A phenylalanine in a surface loop, flanked by a short helix and a strand, is the landmark of this site on a bacterial FecR C-terminal domain-containing protein. The binder is a nanobody, with residues numbered sequentially along each chain. Every structure and outcome here is a computer prediction, and none has been measured.

Target sequence: MEYISWKDGYMQLNKATLTDVLKKIGRYYNIEFNYDAALNLQDQTCSGKLFLSDNLNDVLESFSKMTFLEYITMNDGVIYIDRPGKL

Starting binder: QVQLQESGGGLEQAGDSLRLSCAASGLTLSTYAMGWFRQAPGKEREFVAYIDPSGEFDYYTNSVKGRFTISRDNAKNTVYLQMNSLKPEDTAVYYCARKESYYSSGSSRSKVYWGQGTQVTVSS

The two are predicted to dock like this:
């Protein structure tokens, strides 16, 4: 589990599950993610850096670029996550 | 037209190693995130490993973590999957995948291009 630091400009990931990454992003920006359990994100483990900013869209784009996922922000502010071509 | 071509598959014994390659014609791969997927008989295609364009971020399905390594050589326009400690459960057709993403305010869209596949068979 990684610690987030805005002064350092990134979240360091060391064998973190994708579900844990999304939870940390959600807590930090006060946003809700919605995705199907069938994506099995808890069984996918990533390592690297996720750069953070005051602009949530930049963070989501980085997450999407670094993963095999896409996202859409709905009118209620909830962010839906799925595989390419499913949203 | 862009064609991804996997190679390096074959028949191996449990415990052996094998390296798969994915090369492209008509496209430079260095700006794309790339992945490996596999499909066993009677099952759906499943995620194996993924690497970002820089090669600095990767992730794996847990069943291959510690045994498989994805890498890229952008000078050779090639992505690799090094498969160590092979198990019969790794038997599948392995596909290379290229992800192309487009962003707009609050969303992303992606298109995935698949290779033709290479068979890996692991006997006990």
């Amino acid at each position: 589990m990684e610690y987030i630091s805005w002064k350092d400009g990134y979240m360091q990931l060391n064998k973190a599950t994708l579900t844990d990454v999304l939870k940390k992003i959600g807590r930090y920006y006060n946003i809700e993610f919605n995705y199907d359990a069938a994506l099995n994100l808890q069984d996918q483990t990533c390592s690297g850096k996720l750069f953070l900013s005051d602009n949530l869209n930049d963070v989501l784009e980085s997450f999407s670029k670094m993963t095999f996922l896409e996202y859409i922000t709905m009118n209620d502010g909830v962010i839906y996550i799925d595989r390419p071509g499913k949203l | 037209q862009v064609q991804l071509q996997e190679s390096g598959g074959g028949l191996e014994q449990a415990g052996d190693s094998l390296r798969l390659s994915c090369a492209a014609s008509g496209l430079t791969l260095s700006t794309y995130a790339m992945g490996w997927f596999r499909q066993a008989p009677g099952k759906e295609r499943e995620f194996v490993a993924y690497i970002d364009p820089s090669g600095e971020f990767d992730y794996y399905t847990n069943s291959v973590k510690g045994r498989f390594t994805i890498s890229r050589d952008n000078a050779k326009n090639t992505v690799y999957l090094q498969m160590n400690s092979l198990k019969p459960e790794d038997t599948a057709v392995y596909y290379c995948a290229r992800k192309e993403s487009y962003y707009s305010s609050g969303s992303s869209r992606s298109k995935v291009y698949w290779g033709q596949g290479t068979q890996v068979t692991v006997s006990s």

That phenylalanine is the target's Phe68, and the binder surrounds it with Phe37, Tyr50, Lys99 and Val112. On one side, the binder's CDR2 runs along the target strand from Gln44 to Gly48. On the other, CDR3 meets the helix from Glu61 to Met66 and the strand from Glu70 to Thr73. Each round mutates the reference, meaning the best design so far, and is judged against it.

## Round 1: position 59

The binder receives phenylalanine in place of Tyr59, a CDR2 residue that lies against the target's Leu18, Gln44, Cys46 and Thr67 and hydrogen-bonds to the backbone of Phe68. The predicted effect on binding is a reduction, so the starting design stays the reference. Of those partners, the new ring keeps only Gln44. An aromatic ring here probably needs the hydroxyl to hold it in position.

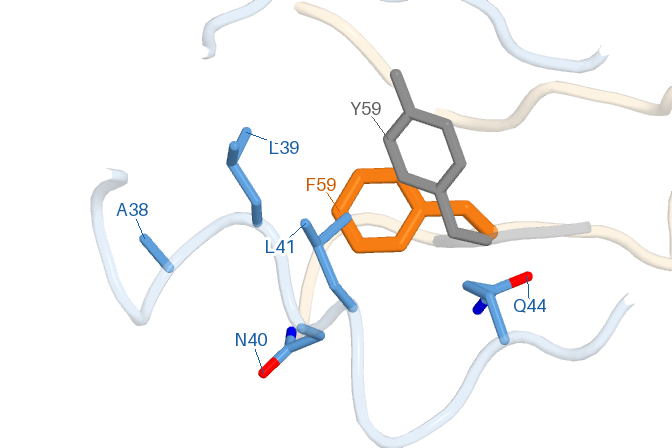
Phenylalanine in place of Tyr59 near target Gln44 and Leu41, with the old binder laid onto the new pose; in close-ups the old side chain is gray, the new one orange and the target blue. These views use one predicted model apiece and draw its polar contacts as dashes; some don't hold up in repeat predictions, and the text doesn't count them.

## Round 2: positions 58 and 59

This round puts serine in place of Asp58, which pairs backbone to backbone with the target's Ser47, and isoleucine in place of the same Tyr59. The variant is predicted to gain affinity and becomes the reference.

Ser58 keeps the backbone pairing. Ile59 gives up Gln44 and the hydrogen bond but still meets the target's Leu18, Cys46 and Thr67, while the binder's Lys65 gains a salt bridge to target Glu2. A compact, branched side chain may suit this largely nonpolar spot, though this round cannot divide the credit.

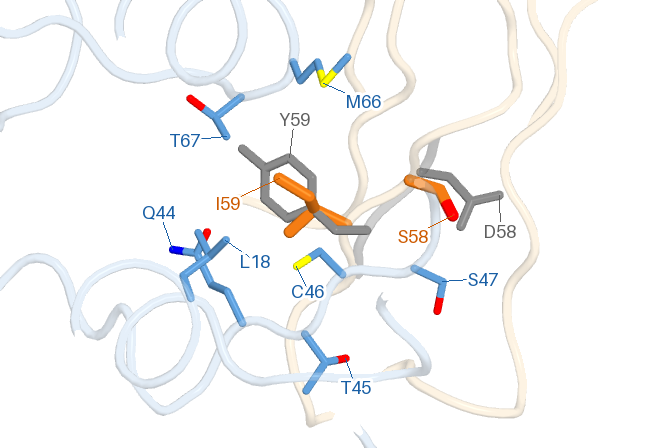
Serine in place of Asp58 and isoleucine in place of Tyr59, with target Leu18, Cys46, Ser47 and Thr67.

## Round 3: position 105

Next comes isoleucine in place of Ser105, a CDR3 residue that only grazes the target's Asn57. The modelled bond with the target is far weaker than in the reference. The isoleucine merely brushes target Met74, and the binder's Ser108 loses a hydrogen bond to the backbone of target Tyr71. The extra bulk may unsettle the loop, but the contacts hardly explain so large a drop.

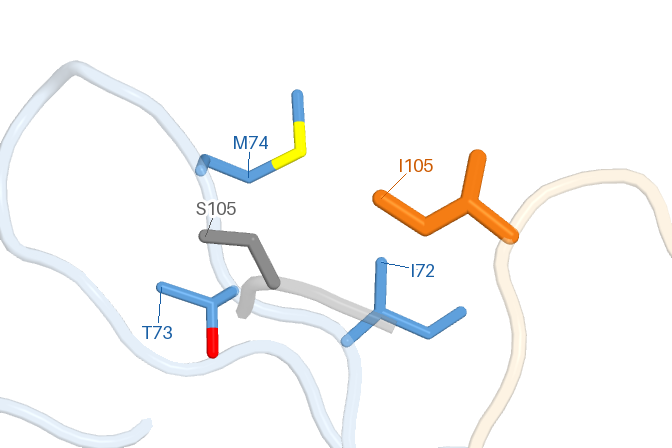
Isoleucine in place of Ser105 near target Ile72, Thr73 and Met74, with the old binder laid onto the new pose.

## Round 4: position 106

The mutation is lysine in place of Gly106, whose backbone hydrogen-bonds to both the backbone and the side chain of the target's Thr73. The computed effect on binding is a large reduction, and the complex can no longer be modelled reliably. Glycine allows close approaches and unusual backbone angles, and CDR3 may depend on either here.

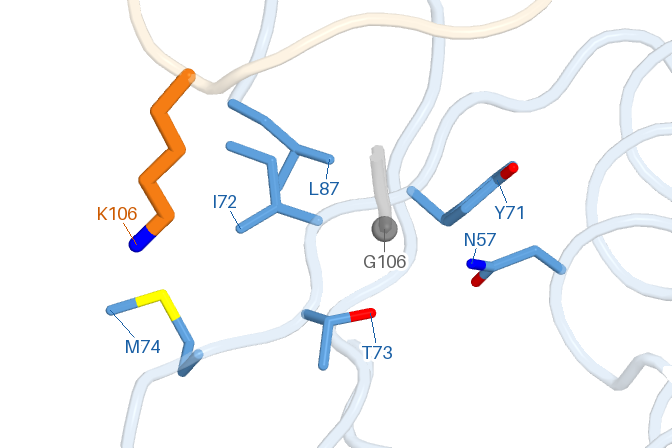
Lysine in place of Gly106 near target Asn57, Tyr71 and Thr73, with the variant laid onto the earlier design's pose.

## Round 5: positions 35 and 53

Here the binder has aspartate in place of Gly35 in CDR1 and leucine in place of Pro53 in CDR2. Neither original residue touches the target consistently. This variant is expected to lose much of its affinity, and no trustworthy pose emerges. A charge in a tight space or a loop deprived of its proline could disturb the binder's own shape, but the two cannot be separated.

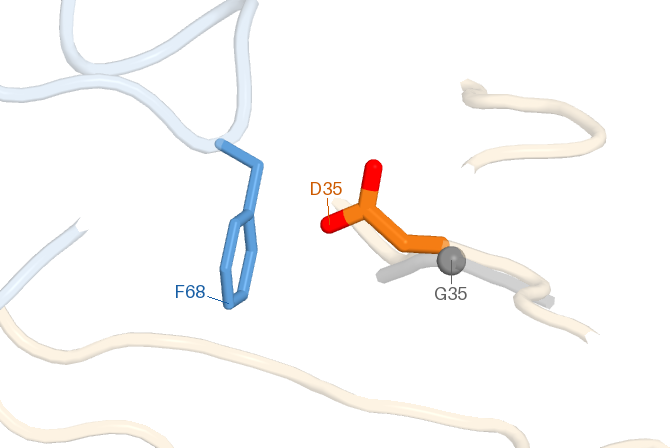
Aspartate in place of Gly35, with target Phe68.

## Round 6: positions 57 and 105

This round combines tyrosine in place of Phe57 with glutamine in place of Ser105. The CDR2 phenylalanine rests among the target's Leu13, Met66 and the stretch from Cys46 to Lys49, while the serine skims Asn57. The predicted bond is weaker than in the reference.

Tyr57 hydrogen-bonds to the backbone of target Lys49 but leaves Leu13 and Cys46, and the binder's Ser58 loses its backbone pairing. Gln105 remains peripheral. The displaced ring is the likelier cause, although both mutations may contribute.

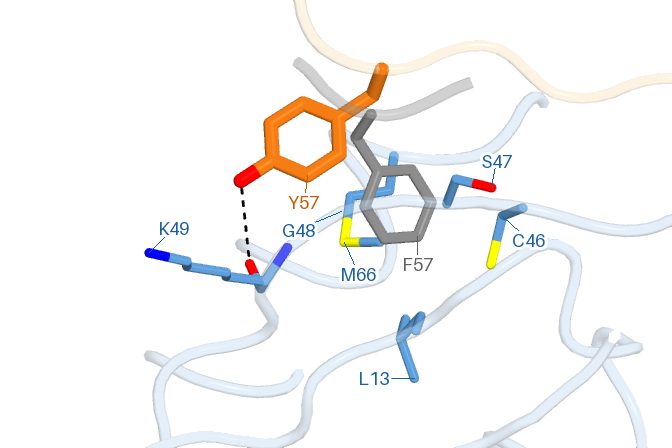
Tyrosine in place of Phe57, with target Leu13, Cys46, Lys49 and Met66.

## Round 7: position 50

Now the binder carries arginine in place of Tyr50. This CDR2 ring covers the target's Met66, Thr67 and Phe68 and hydrogen-bonds to the backbone of Lys65 and Thr67. The predicted effect on binding is a large reduction.

Arginine covers the same residues and bonds to the backbone of target Lys65 and Met66, so on paper little is lost. The likely cost is a flexible, charged group sitting on a mostly nonpolar patch, close to the binder's positive Lys99.

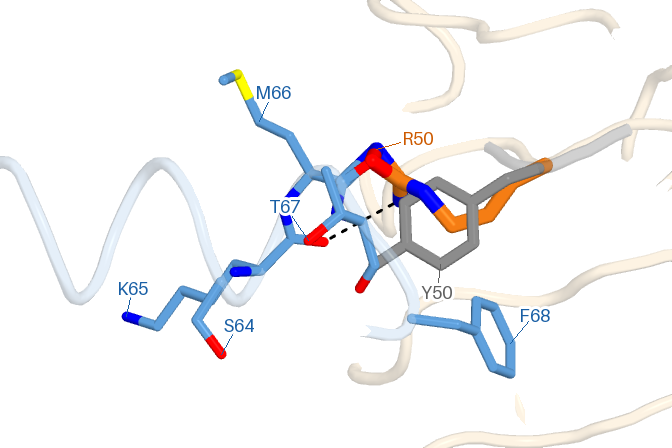
Arginine in place of Tyr50, with target Lys65, Met66, Thr67 and Phe68.

## Round 8: position 108

The mutation is methionine in place of Ser108 in CDR3. The serine pairs with the backbone of the target's Tyr71, and its hydroxyl bonds to that backbone and to Ser64. The variant loses affinity in the prediction.

Methionine keeps the pairing and reaches target Glu61, Ser64 and Lys65, but the hydroxyl's bonds disappear, as does the pairing of binder Gly106 with target Thr73. Added surface apparently cannot replace a small, well-placed polar group.

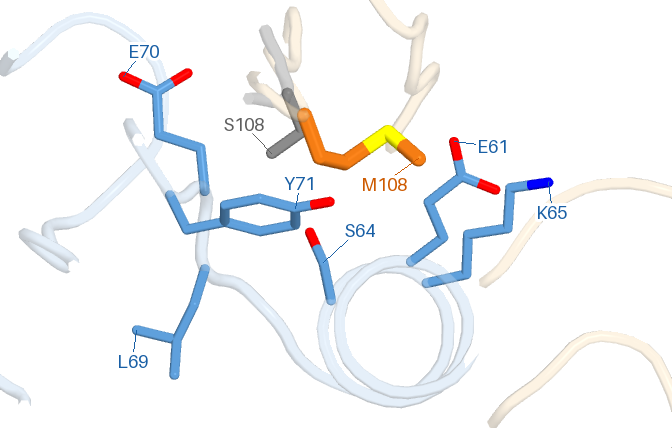
Methionine in place of Ser108, with target Glu61, Ser64, Lys65 and Tyr71.

## Round 9: position 33

This round tries serine in place of Ala33, a CDR1 residue in faint contact with the target's Lys65. The computed bond is stronger than in the reference, and the mutation is carried forward. Ser33 hydrogen-bonds to the backbone of that lysine. Carbonyls at the end of a helix often lack partners, and a hydroxyl probably supplies one with little added bulk.

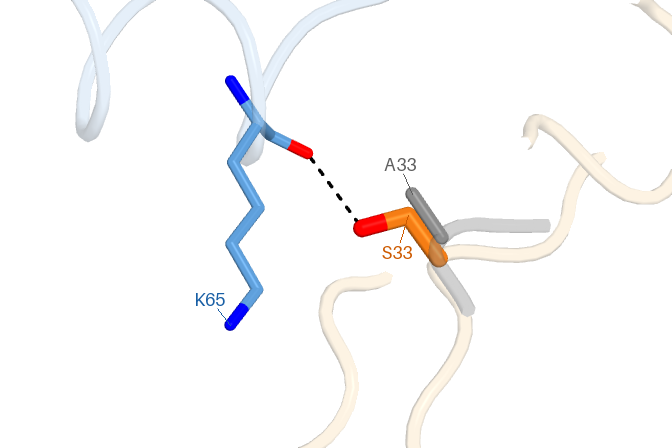
Serine in place of Ala33, with target Lys65.

## Round 10: position 57

The binder takes tryptophan in place of Phe57, whose ring contacts the target's Leu13, Cys46, Gly48, Lys49 and Met66. The modelled effect on binding is a large reduction. Yet tryptophan keeps all these partners, adds target Leu50 and hydrogen-bonds to the backbone of Met66. The contacts do not explain the result, though the larger ring may fit only with strain.

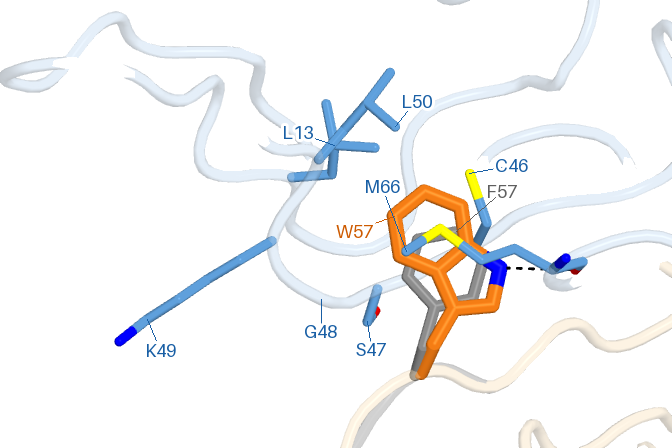
Tryptophan in place of Phe57, with target Leu13, Cys46, Leu50 and Met66.

## Round 11: position 110

Next is arginine in place of Ser110, a CDR3 residue that sits against the target's Pro84 and bonds through its backbone to Glu70. The variant is predicted to lose affinity sharply and yields no dependable pose. A nearby glutamate might seem to invite arginine, but the long side chain may simply lack room.

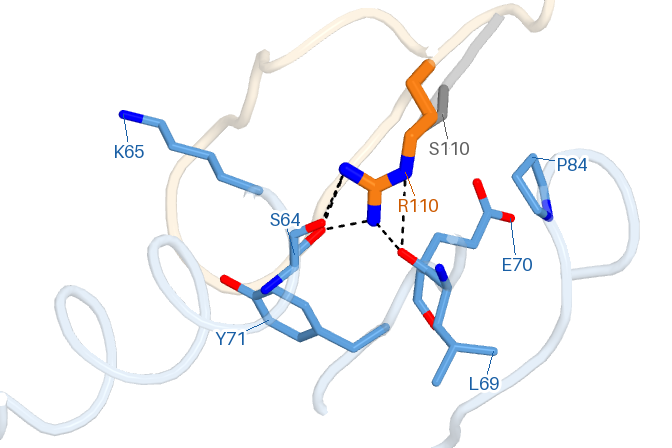
Arginine in place of Ser110, with target Glu70, Tyr71 and Pro84.

## Round 12: position 57

Tyrosine in place of Phe57 now appears alone, replacing the ring that lies between the target's Leu13, Cys46 and Met66. The expected bond is far weaker than in the reference. As in round 6, tyrosine bonds to the backbone of target Lys49 and abandons Leu13 and Cys46. Together with the tryptophan result, this suggests a pocket sized for phenylalanine, with little tolerance for extra bulk or polarity.

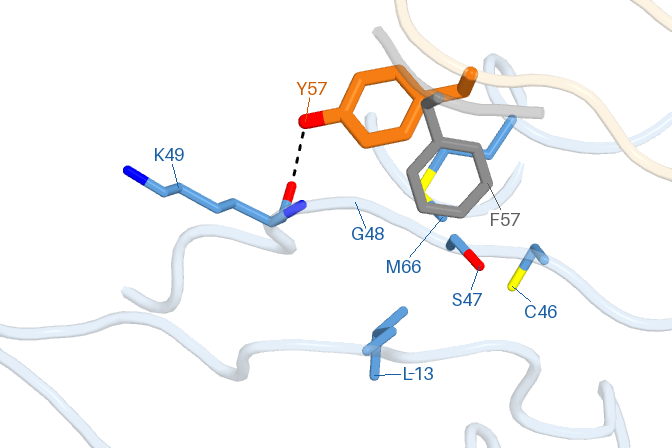
Tyrosine in place of Phe57, with target Leu13, Cys46, Gly48, Lys49 and Met66.

## Round 13: position 108

The mutation is proline in place of Ser108, the binder's hydrogen-bonding partner for target Ser64 and Tyr71. The predicted effect on binding is a large reduction. Proline makes no lasting contact, and the binder's Gly106 lets go of target Thr73. Methionine lacks only the hydroxyl, whereas proline also lacks the backbone NH, which probably undoes the pairing with this strand.

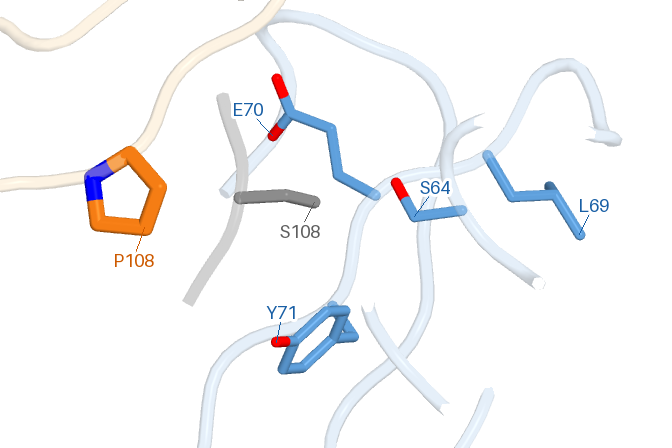
Proline in place of Ser108, with target Ser64, Glu70 and Tyr71.

## Round 14: position 50

This round puts tryptophan in place of Tyr50, which in the current reference lies over the target's Met66, Thr67 and Phe68. The variant gains affinity in the model and takes over as the reference. Trp50 leaves Met66 but stays against Thr67 and Phe68, and it hydrogen-bonds to the backbone of Thr67. Indole likely suits the patch by offering a broad, uncharged face together with a rigidly held donor.

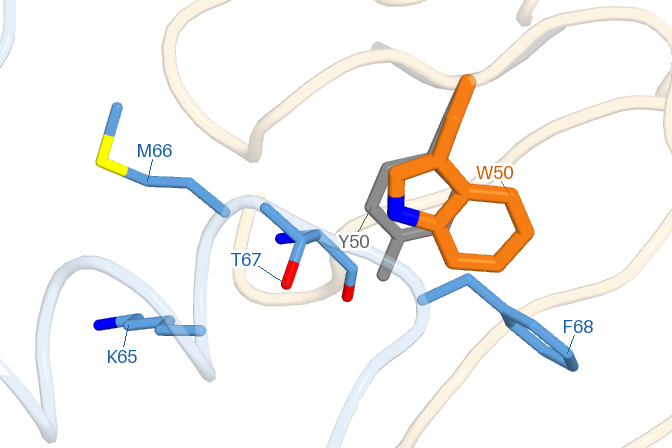
Tryptophan in place of Tyr50, with target Met66, Thr67 and Phe68.

## Round 15: positions 56 and 59

The binder receives aspartate in place of Glu56 and tyrosine in place of Ile59. The glutamate lightly touches the target's Ser47 and Gly48, and the isoleucine contacts Cys46 and Thr67. The predicted bond is weaker than in the reference.

Asp56 stays at the fringe. Tyr59 regains its original partners, including the backbone of target Phe68, while the binder's Phe57 loses target Gly48. The ring may be nudging Phe57, but either mutation could be responsible.

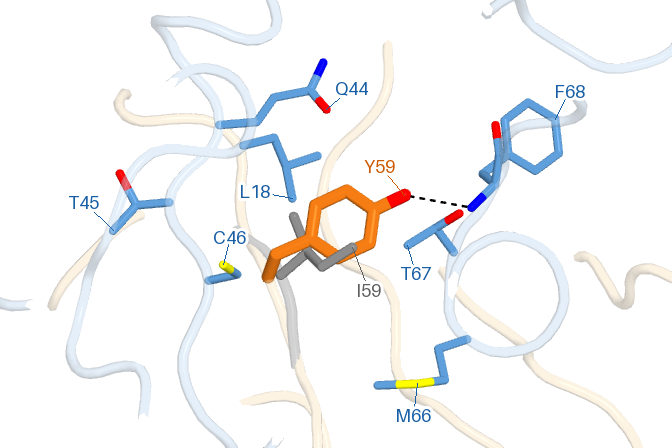
Tyrosine in place of Ile59, with target Leu18, Gln44, Cys46, Thr67 and Phe68.

## Round 16: position 50

Here the change is leucine in place of Trp50, which leans on the target's Thr67 and Phe68 and bonds to the Thr67 backbone. The computed effect on binding is a reduction. Leucine touches both residues and Met66, but its side chain cannot hydrogen-bond. Nonpolar character alone seems insufficient to match the indole.

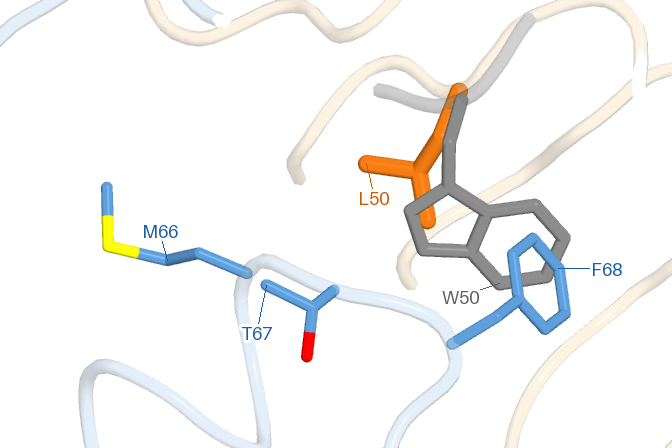
Leucine in place of Trp50, with target Met66, Thr67 and Phe68.

## Round 17: position 58

The mutation is arginine in place of Ser58, which pairs with the backbone of the target's Ser47. The variant is predicted to keep about the same affinity, and the reference is unchanged. Arginine makes the same pairing, as aspartate does in the starting design. The backbone appears to do the work at this position.

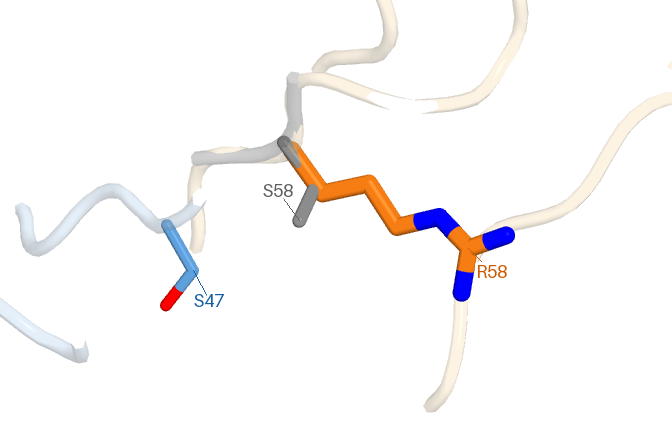
Arginine in place of Ser58, with target Ser47.

## Round 18: positions 53 and 107

This round combines methionine in place of Pro53, now touching the target's Lys65, with asparagine in place of Ser107, which touches Ile72. The modelled bond is about as strong as in the reference, so neither mutation is kept. Both contacts persist, and Asn107 adds a hydrogen bond to the backbone of target Thr73, while the binder's Trp50 loses its bond to target Thr67. Gains and losses may cancel.

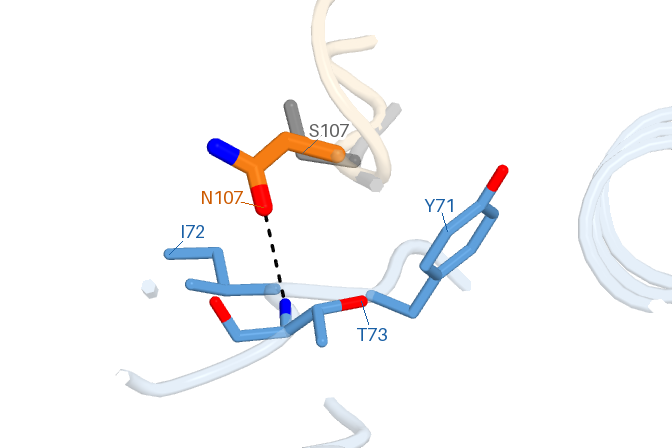
Asparagine in place of Ser107, with target Tyr71, Ile72 and Thr73.

## Round 19: position 59

Tyrosine in place of Ile59 is tested alone, replacing the side chain that meets the target's Cys46 and Thr67. The predicted effect on binding is a reduction.

Tyrosine again adds target Leu18, Gln44 and the bond to the Phe68 backbone, and again binder Phe57 loses target Gly48. The compact isoleucine probably lets its neighbours sit better despite touching less. This also supports isoleucine as a source of the gain in round 2.

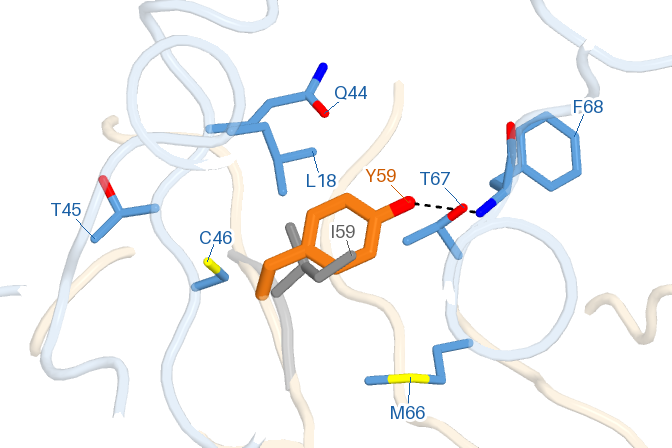
Tyrosine in place of Ile59 as a single mutation, with target Leu18, Gln44, Cys46, Thr67 and Phe68.

## The resulting design

The best design is the reference from round 14, carrying Ser33, Trp50, Ser58 and Ile59. It is predicted to bind far better than the starting nanobody, and its interface is modelled with confidence.

Final binder: QVQLQESGGGLEQAGDSLRLSCAASGLTLSTYSMGWFRQAPGKEREFVAWIDPSGEFSIYTNSVKGRFTISRDNAKNTVYLQMNSLKPEDTAVYYCARKESYYSSGSSRSKVYWGQGTQVTVSS

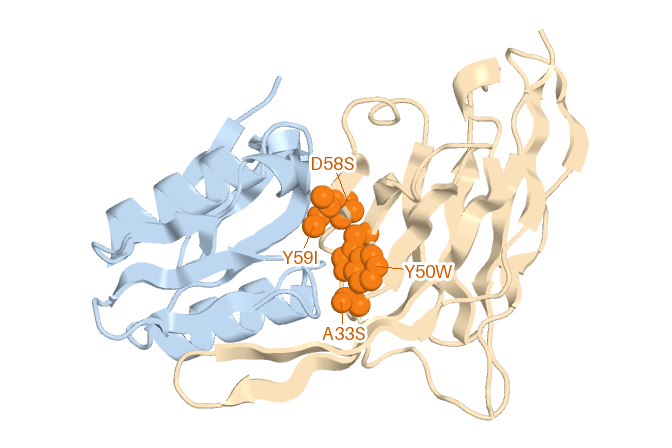
The whole final complex, with the target pale blue, the binder pale orange and the side chains that differ from the start as orange spheres.

## What this target wants

The predictions favor a nonpolar centre with a few well-placed hydrogen-bond donors. At binder position 50, tryptophan does best against the target's Thr67 and Phe68, with the binder's untested Phe37, Lys99 and Val112 completing the enclosure. Position 57 favors phenylalanine among target Leu13, Cys46 and Met66. Position 59 favors isoleucine over tyrosine, and tyrosine over phenylalanine. At position 33, serine supplies a hydroxyl to the backbone of target Lys65.

On both flanks, the predictions favor preserving backbone pairing. Binder position 58 pairs with target Ser47 and tolerates varied side chains. CDR3 is stricter, favoring glycine at 106 and serine at 105, 108 and 110 along the target's Glu70 to Thr73 strand.

The changes to avoid are arginine at 50, larger or more polar rings at 57, bulk at those small CDR3 positions, proline at 108, and the pairing of Asp35 with Leu53. On this target, the predictions favor a side chain that fits and leaves its neighbours in place over one that simply touches more.